User: The target is the FKBP-type PPIase domain of trigger factor from Trichlorobacter lovleyi.

Target sequence: GMVLTVDFSFAVPGYPEEETSGKDASVEVGNGRLLPGLEEGLIGMALGETKDITVTMPDDNPNKELAGKPGVFTVTLKEIKKKELP

Starting nanobody, numbered sequentially: EVQLVESGGRLVRTGGSLRLSCAASGYTSSNYDMGWFRQAPGKEREVVAAIHWGLGAEWYADSVKGRFTISRDNAKNTVYLQMNSLKPEDTAVYYCARVRQNKDGRYVPEYADYWGQGTQVTVSS

Folding the sequences together gives this model.
């Protein structure tokens, strides 16, 4: 798999209490652990690209009102690395 | 009300391994990072690792990179810290926290809004 360094923000329309963001986040792609739709949206991004990726919130979300709602990640790709095993 | 309960701290020998757990309950919001902090005697509380709920992004203090791994199980609302190659300088009370980055992208105790009670980790020579 690959490890991406990203800045991101996340929002659920209509739920401002659920907004979050992060800088210099390390995200592994290709291990099957990302939310459905998120991995597909990250694959093929160019360095420096900013992209909105919409996912469907899972039914095991801690806030059950969000299950099935659209969640939008706005992602800026800063770095791509191959995963190095220890 | 949000409650965080740590478990798993104990005495281990240098070079040993230990896994900490943090069970979370009472959420009304799902989109904070979860973090592990530690406080050694006479020192300030410092971040060890953090993980973003939705994206699964991970952050580590330089002192633990390559030795510690943070992970989560969203179905159980539990965050884990796997600690390998333990050193005496890892001796501390380890706290689970709900936290976010400050404006500089750093995890500091002032940006945590809920804390667990702490679990003692002691690494002997």
């Amino acid at each position: 798999g690959m490890v991406l360094t990203v800045d991101f923000s996340f929002a659920v329309p209509g739920y401002p209490e659920e907004e979050t963001s992060g800088k210099d986040a390390s995200v592994e792609v290709g291990n099957g652990r990302l939310l459905p739709g998120l991995e597909e949206g990250l694959i093929g991004m160019a360095l420096g690209e900013t992209k909105d990726i919409t996912v469907t919130m899972p039914d095991d979300n801690p806030n059950k009102e969000l299950a099935g709602k659209p969640g939008v990640f706005t992602v800026t790709l800063k770095e791509i690395k191959k995963k190095e095993l220890p | 009300e949000v409650q965080l309960v740590e478990s798993g701290g104990r005495l281990v020998r240098t070079g040993g391994s230990l896994r900490l757990s943090c069970a979370a309950s009472g959420y009304t919001s799902s989109n904070y990072d979860m973090g592990w902090f530690r406080q050694a005697p006479g020192k300030e509380r410092e971040v060890v690792a953090a993980i973003h709920w939705g994206l699964g992004a991970e952050w580590y203090a330089d002192s633990v990179k390559g030795r510690f791994t943070i992970s989560r199980d969203n179905a159980k609302n539990t965050v884990y810290l796997q600690m390998n190659s333990l050193k005496p300088e890892d001796t501390a009370v380890y706290y689970c926290a709900r936290v976010r980055q400050n404006k500089d992208g750093r995890y500091v105790p002032e940006y945590a809004d809920y804390w667990g009670q702490g679990t003692q980790v002691t690494v002997s020579s």

All structures and effects of changes here are inferred from computational predictions, not measured.

Binder Gly54, in CDR2, only grazes target Leu35 and Phe73. Is binding diminished in the G54L design?

Expert: No, it is predicted to be enhanced, and this becomes the running best. Leu54 nestles against target Phe10, Leu35, Met57, Pro58 and Phe73, while binder Trp53 loses contact with target Asn61. Leucine probably fills a hydrophobic hollow that glycine leaves empty.

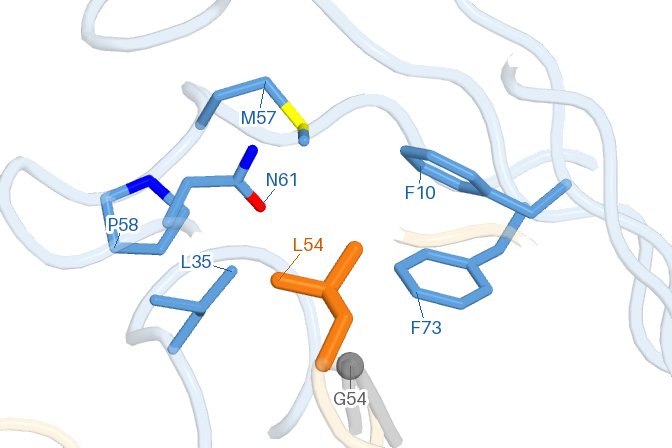
G54L, with the old residue gray, the new one orange, and target Phe10, Leu35, Met57, Pro58 and Phe73 blue. Dashes in these pictures mark polar contacts in a single prediction; the discussion ignores those that don't recur across predictions.

User: Binder Leu55 lies against target Phe8, Val27, Leu38 and Phe73. How would L55S change the interaction?

Expert: It would strengthen it greatly, by prediction, so L55S joins the running best. Ser55 keeps the Phe73 contact and forms a backbone-to-backbone hydrogen bond with target Leu35. Binder Ser29 gains a hydrogen bond to target Glu18, and binder Glu58 a salt bridge to target Arg33. With leucine next door, a smaller residue may let the loop settle better.

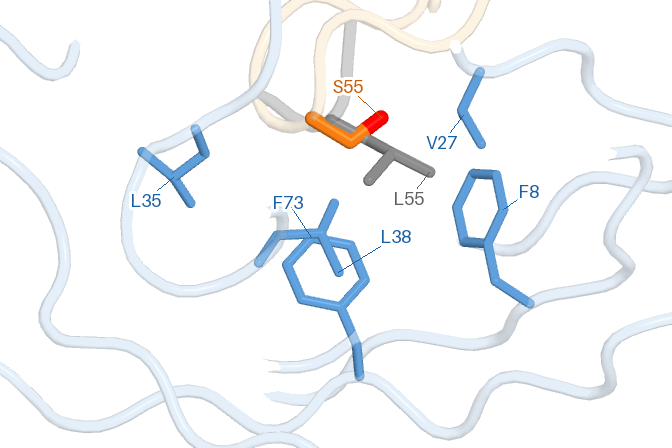
L55S beside target Phe8, Val27, Leu35, Leu38 and Phe73.

User: Binder Trp53 rests on target Pro62. If we introduce W53S, should we expect improvement?

Expert: No, expect a large decline, so the running best stands. Ser53 makes no lasting contact and the binder shifts, bringing its Asn31 and Tyr32 onto target Pro62 in place of its Tyr27. Hydrogen bonds to target Glu17 and Glu18 disappear, and the new contacts apparently fail to compensate.

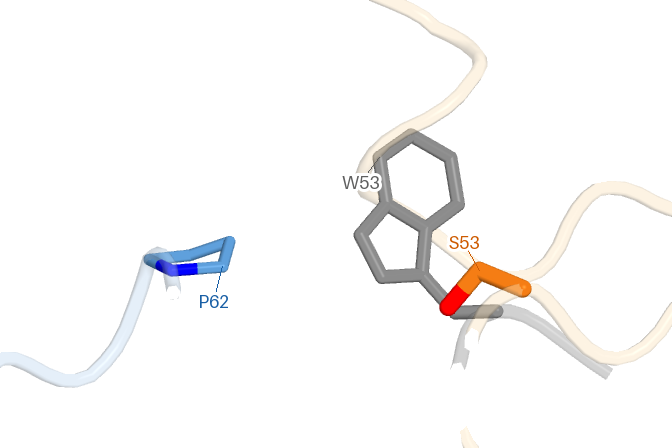
W53S beside target Pro62.

User: Binder Asp113, in CDR3, has no consistent contact with the target. Is binding diminished in the D113A design?

Expert: Yes, predicted binding is diminished, and the change is dropped. Ala113 makes no consistent contact either. Binder Ser29 and Asn31 lose contacts with target Glu18, and binder Trp53 trades target Pro62 for Thr20, but nothing at position 113 itself explains the decline.

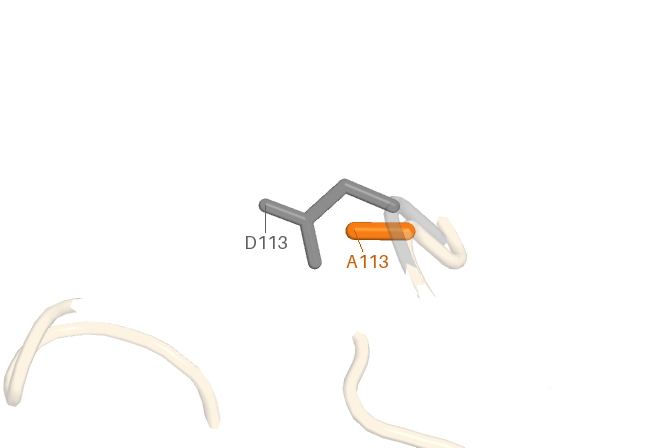
D113A, with no target residue near enough to draw.

User: Binder Leu54 touches target Phe10, Leu35, Met57, Pro58 and Phe73. How would the reversal, L54G, change the interaction now?

Expert: It is predicted to weaken it severely, so Leu54 stays. The binder can no longer be placed reliably on the target. With serine at 55, removing this leucine probably leaves the hydrophobic patch without an anchor.

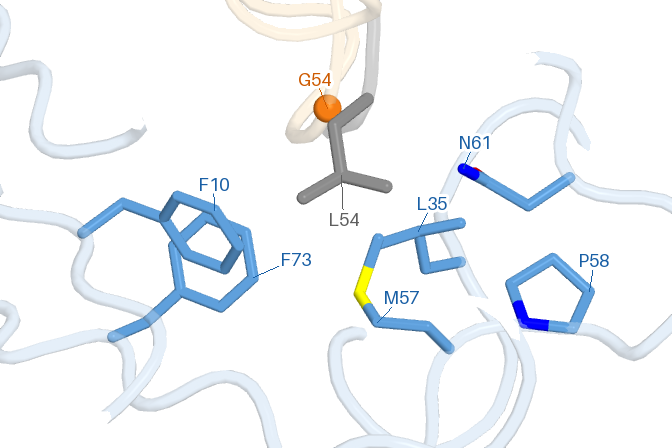
L54G among target Phe10, Leu35, Met57, Pro58 and Phe73.

User: Binder His52 touches target Phe8 and Thr20, while binder Ser55 meets target Phe73 and the Leu35 backbone. Should we expect improvement from H52Y with S55D?

Expert: No, expect a steep decline, and neither is kept. No dependable binding arrangement emerges. Tyrosine may crowd the site, or aspartate may bury a charge among nonpolar groups, but their effects cannot be separated.

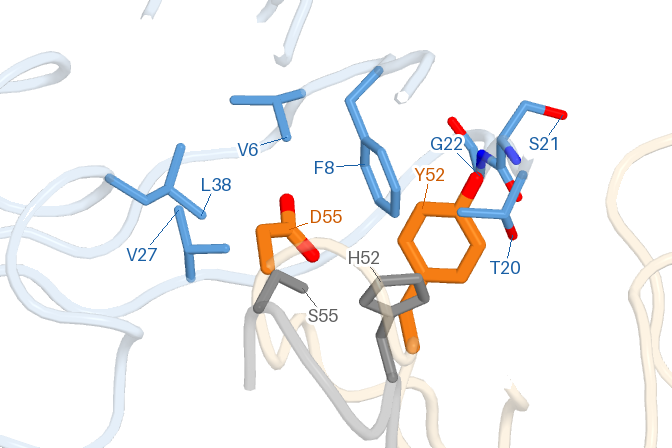
H52Y and S55D laid onto the earlier design's pose, near target Phe8, Thr20, Val27 and Leu38.

User: Binder Asn31, in CDR1, touches target Glu18 and Thr20, with hydrogen bonds to Thr20 and the Glu17 backbone. Is binding diminished in the N31R design?

Expert: Yes, greatly diminished in the prediction, so Asn31 stays. Arg31 reaches target Tyr15 and forms a salt bridge with target Glu19, but the binder moves, and its Tyr27 and Trp53 leave target Pro62. Accommodating the longer side chain seems to cost more than the charge pair returns.

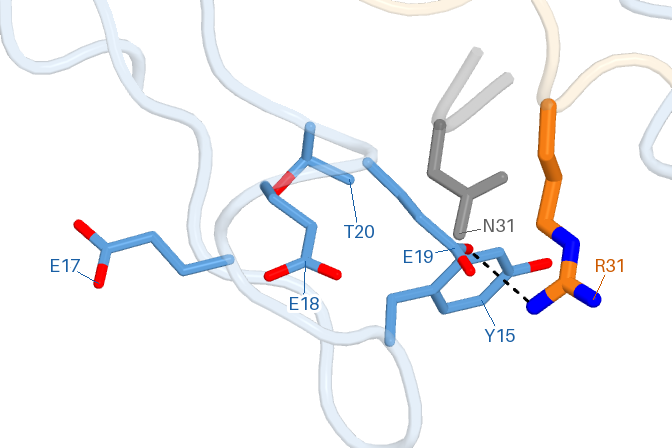
N31R beside target Tyr15, Glu17, Glu18, Glu19 and Thr20.

User: Binder Trp59 lies against target Phe8, Gly22, Asp24 and Ala25, and hydrogen-bonds to the backbone of target Lys23 and Asp24. How would W59Y change the interaction?

Expert: It would be expected to weaken it sharply, leaving the running best unchanged. Tyr59 merely brushes target Asp24. Although aromatic, tyrosine probably cannot reproduce the indole's broad surface and hydrogen-bond geometry.

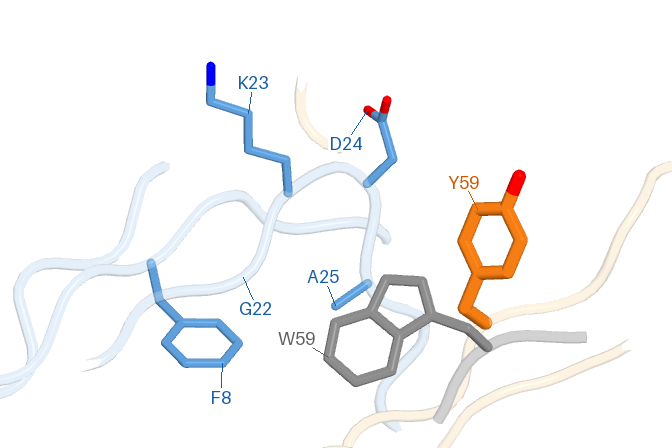
W59Y beside target Phe8, Gly22, Lys23, Asp24 and Ala25.

User: Binder Gly56 has only glancing contact with target Leu34. If we introduce G56A, should the binder improve?

Expert: No, expect a large decline, so glycine stays. Ala56 finds no stable partner, and CDR1 contacts rearrange, with hydrogen bonds to target Glu17 and Glu18 lost and one to Glu19 gained. CDR2 may need a backbone turn here that glycine adopts more easily.

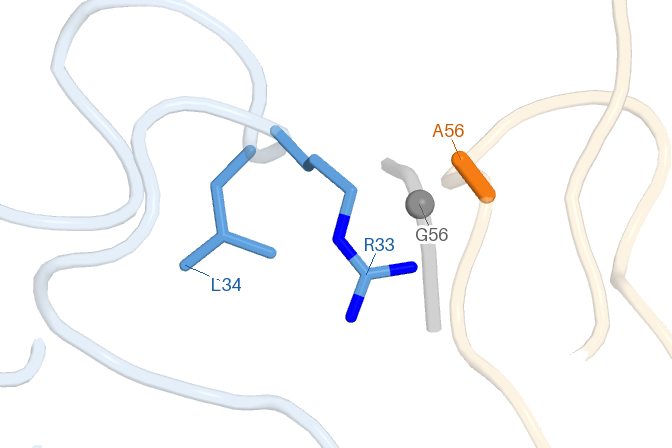
G56A near target Arg33 and Leu34.

User: Binder Trp53 rests on target Pro62, and binder Gln101, in CDR3, hydrogen-bonds to the target's Lys23 backbone. Is binding diminished with W53S and Q101L together?

Expert: No, predicted binding is enhanced, and both enter the running best. Leu101 sits against target Gly22, while Ser53 has no lasting contact. The binder shifts, its Asn31 and Tyr32 meeting target Pro62 and its Gly105 pairing backbones with target Lys23. Since W53S alone fares much worse, Q101L makes the difference, at least alongside Ser53. Leucine may suit the flat surface exposed at the target's glycine.

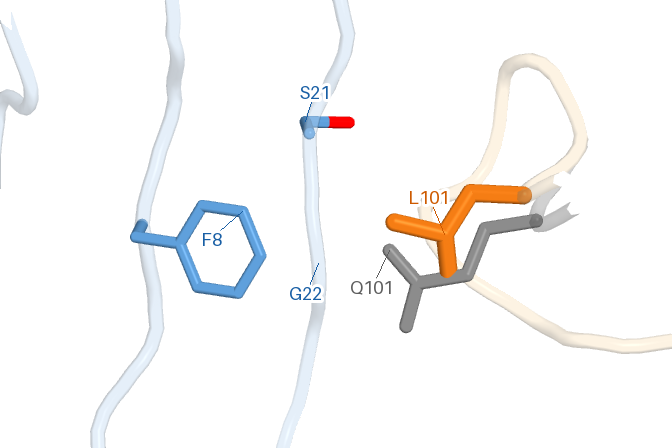
Q101L, with the old binder laid onto the new pose, near target Phe8, Ser21 and Gly22.

User: Binder Asp113 still has no consistent target contact. How would D113A change the interaction in this background?

Expert: It likely wouldn't change it, by prediction, and it is not kept. Ala113 also lacks a partner, though binder Tyr32 loses target Pro62. The earlier penalty apparently depends on the surrounding sequence or pose.

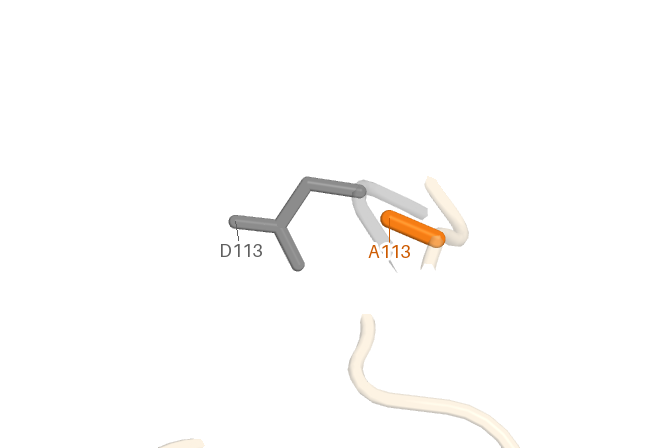
D113A, with no target residue within drawing range.

User: Binder Leu101 sits against target Gly22. If we introduce L101N, should we expect improvement?

Expert: No, expect a steep decline, so the running best holds. Asn101 hydrogen-bonds to target Thr20 and the Ser21 backbone, but the pose changes. Binder Asn31 and Tyr32 leave target Pro62, and binder Leu54 loses target Pro58. The new polar bonds may favor a poorer overall fit.

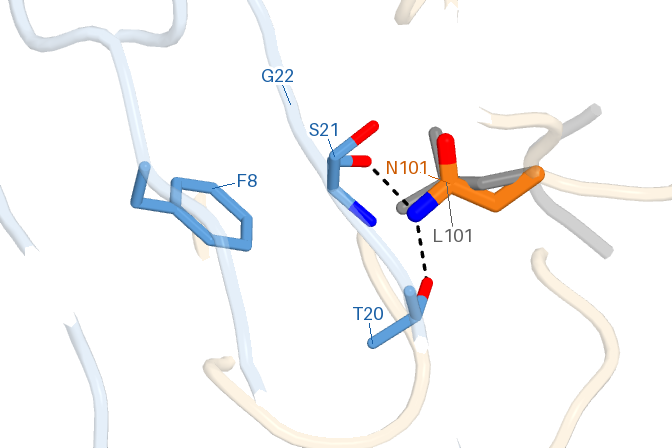
L101N beside target Phe8, Thr20, Ser21 and Gly22.

User: Starting again from binder Leu101 on target Gly22, is binding diminished in the L101V design?

Expert: Yes, computed binding falls greatly, and the change is dropped. Val101 touches target Thr20 and Ser21 instead. Binder Trp59 loses its hydrogen bond to target Lys23, and binder Arg106 its salt bridge to target Asp24. Being hydrophobic seems insufficient, as valine is shorter and branches closer to the backbone.

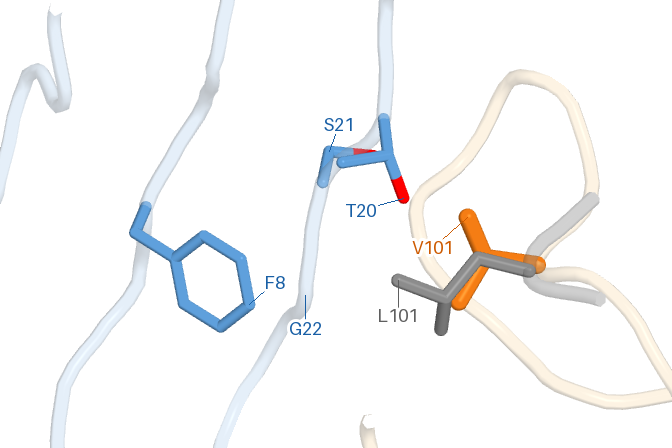
L101V beside target Phe8, Thr20, Ser21 and Gly22.

User: Binder His52 now touches target Phe8, and binder Ser55 target Phe73. How would H52F with S55M change the interaction?

Expert: The pair would weaken predicted binding greatly, so neither is kept. Phe52 contacts target Phe8 and Thr20, and Met55 contacts target Phe8, Val27, Leu38 and Phe73. These added contacts do not explain the loss. Met55 occupies the site Leu55 did, suggesting that bulk there is unwelcome, but either change could be responsible.

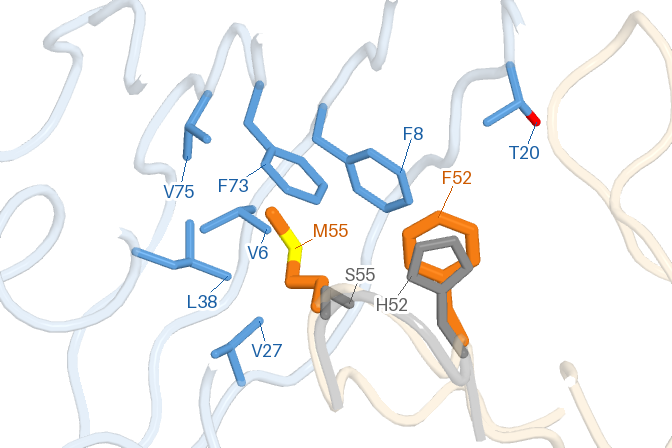
H52F and S55M near target Phe8, Thr20, Val27, Leu38 and Phe73.

User: Binder Ser55 meets target Phe73, and binder Leu101 target Gly22. Should we expect improvement from S55I with L101M?

Expert: No, expect a large decline, and the running best stands. The binder's placement becomes too uncertain to read contacts. Isoleucine may crowd CDR2, or flexible methionine may fit less well than leucine, but neither is isolated here.

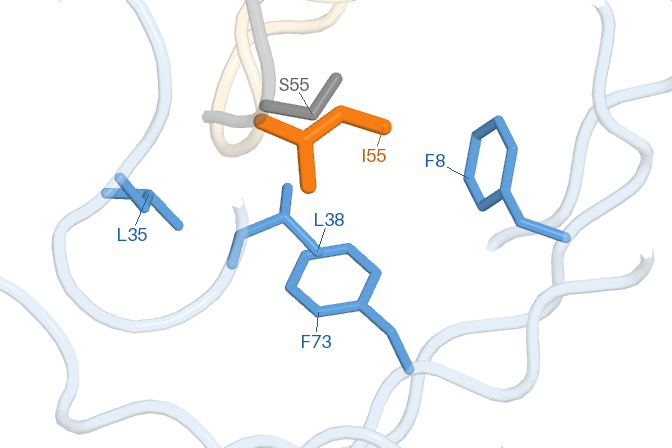
S55I near target Phe8, Leu35, Leu38 and Phe73.

User: Binder Gly105 shares a backbone hydrogen bond with target Lys23. Is binding diminished in the G105W design?

Expert: Yes, it is predicted to be severely diminished, so Gly105 stays. No trustworthy pose is found. Tryptophan probably obstructs the close approach of the backbones or distorts the loop.

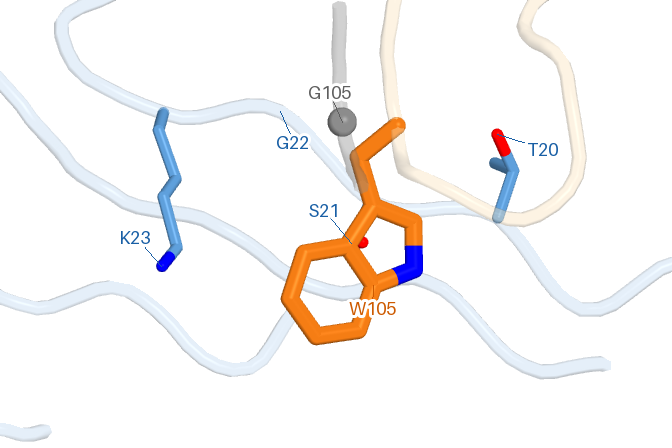
G105W near target Thr20, Ser21, Gly22 and Lys23.

User: With binder Leu101 against target Gly22, how would L101Y change the interaction?

Expert: It is expected to weaken it greatly, so leucine stays. Tyr101 covers target Phe8, Ser21 and Gly22, but binder Trp59 loses its hydrogen bond to the target's Lys23 backbone. The larger ring may disturb that tryptophan. Together with asparagine and valine, this suggests a site selective for leucine's size and shape.

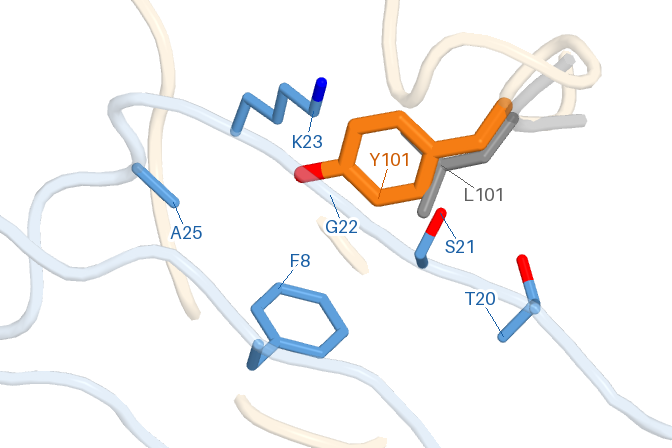
L101Y near target Phe8, Ser21, Gly22 and Lys23.

User: Which design is best overall?

Expert: The one carrying W53S, G54L, L55S and Q101L. It is predicted to bind far better than the start, with a confidently modelled interface.

Its sequence: EVQLVESGGRLVRTGGSLRLSCAASGYTSSNYDMGWFRQAPGKEREVVAAIHSLSGAEWYADSVKGRFTISRDNAKNTVYLQMNSLKPEDTAVYYCARVRLNKDGRYVPEYADYWGQGTQVTVSS

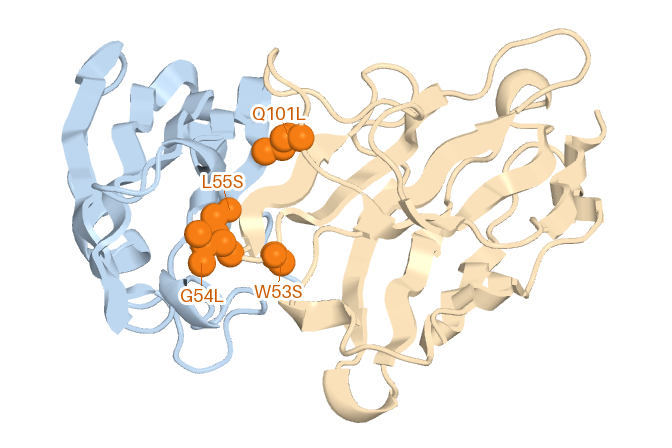
The final complex, with the target pale blue, the binder pale orange, and side chains that differ from the start as orange spheres.

User: What does this target want from a binder?

Expert: The predictions favor leucine at binder position 54, in the hydrophobic patch of target Phe10, Leu35, Met57, Pro58 and Phe73, followed by a small serine at 55 and glycine at 56.

Along the target strand from Gly22 to Ser26, they favor binder Leu101 against Gly22, Trp59 against Lys23 and Asp24, and Gly105 pairing with the Lys23 backbone. Binder Arg106 adds a salt bridge to target Asp24, and binder Glu58 a backbone bond to target Ser26, though neither is varied. Binder His52 covers target Phe8, while binder Asn31 and Tyr32 meet target Pro62.

In the binder, the predictions argue against bulk at 105 and probably 55, alanine at 56, arginine at 31, tyrosine at 59, serine at 53 without Leu101, and polar, shorter or aromatic replacements at 101. They favor side chains that fit while preserving neighboring interactions over those that simply add contacts.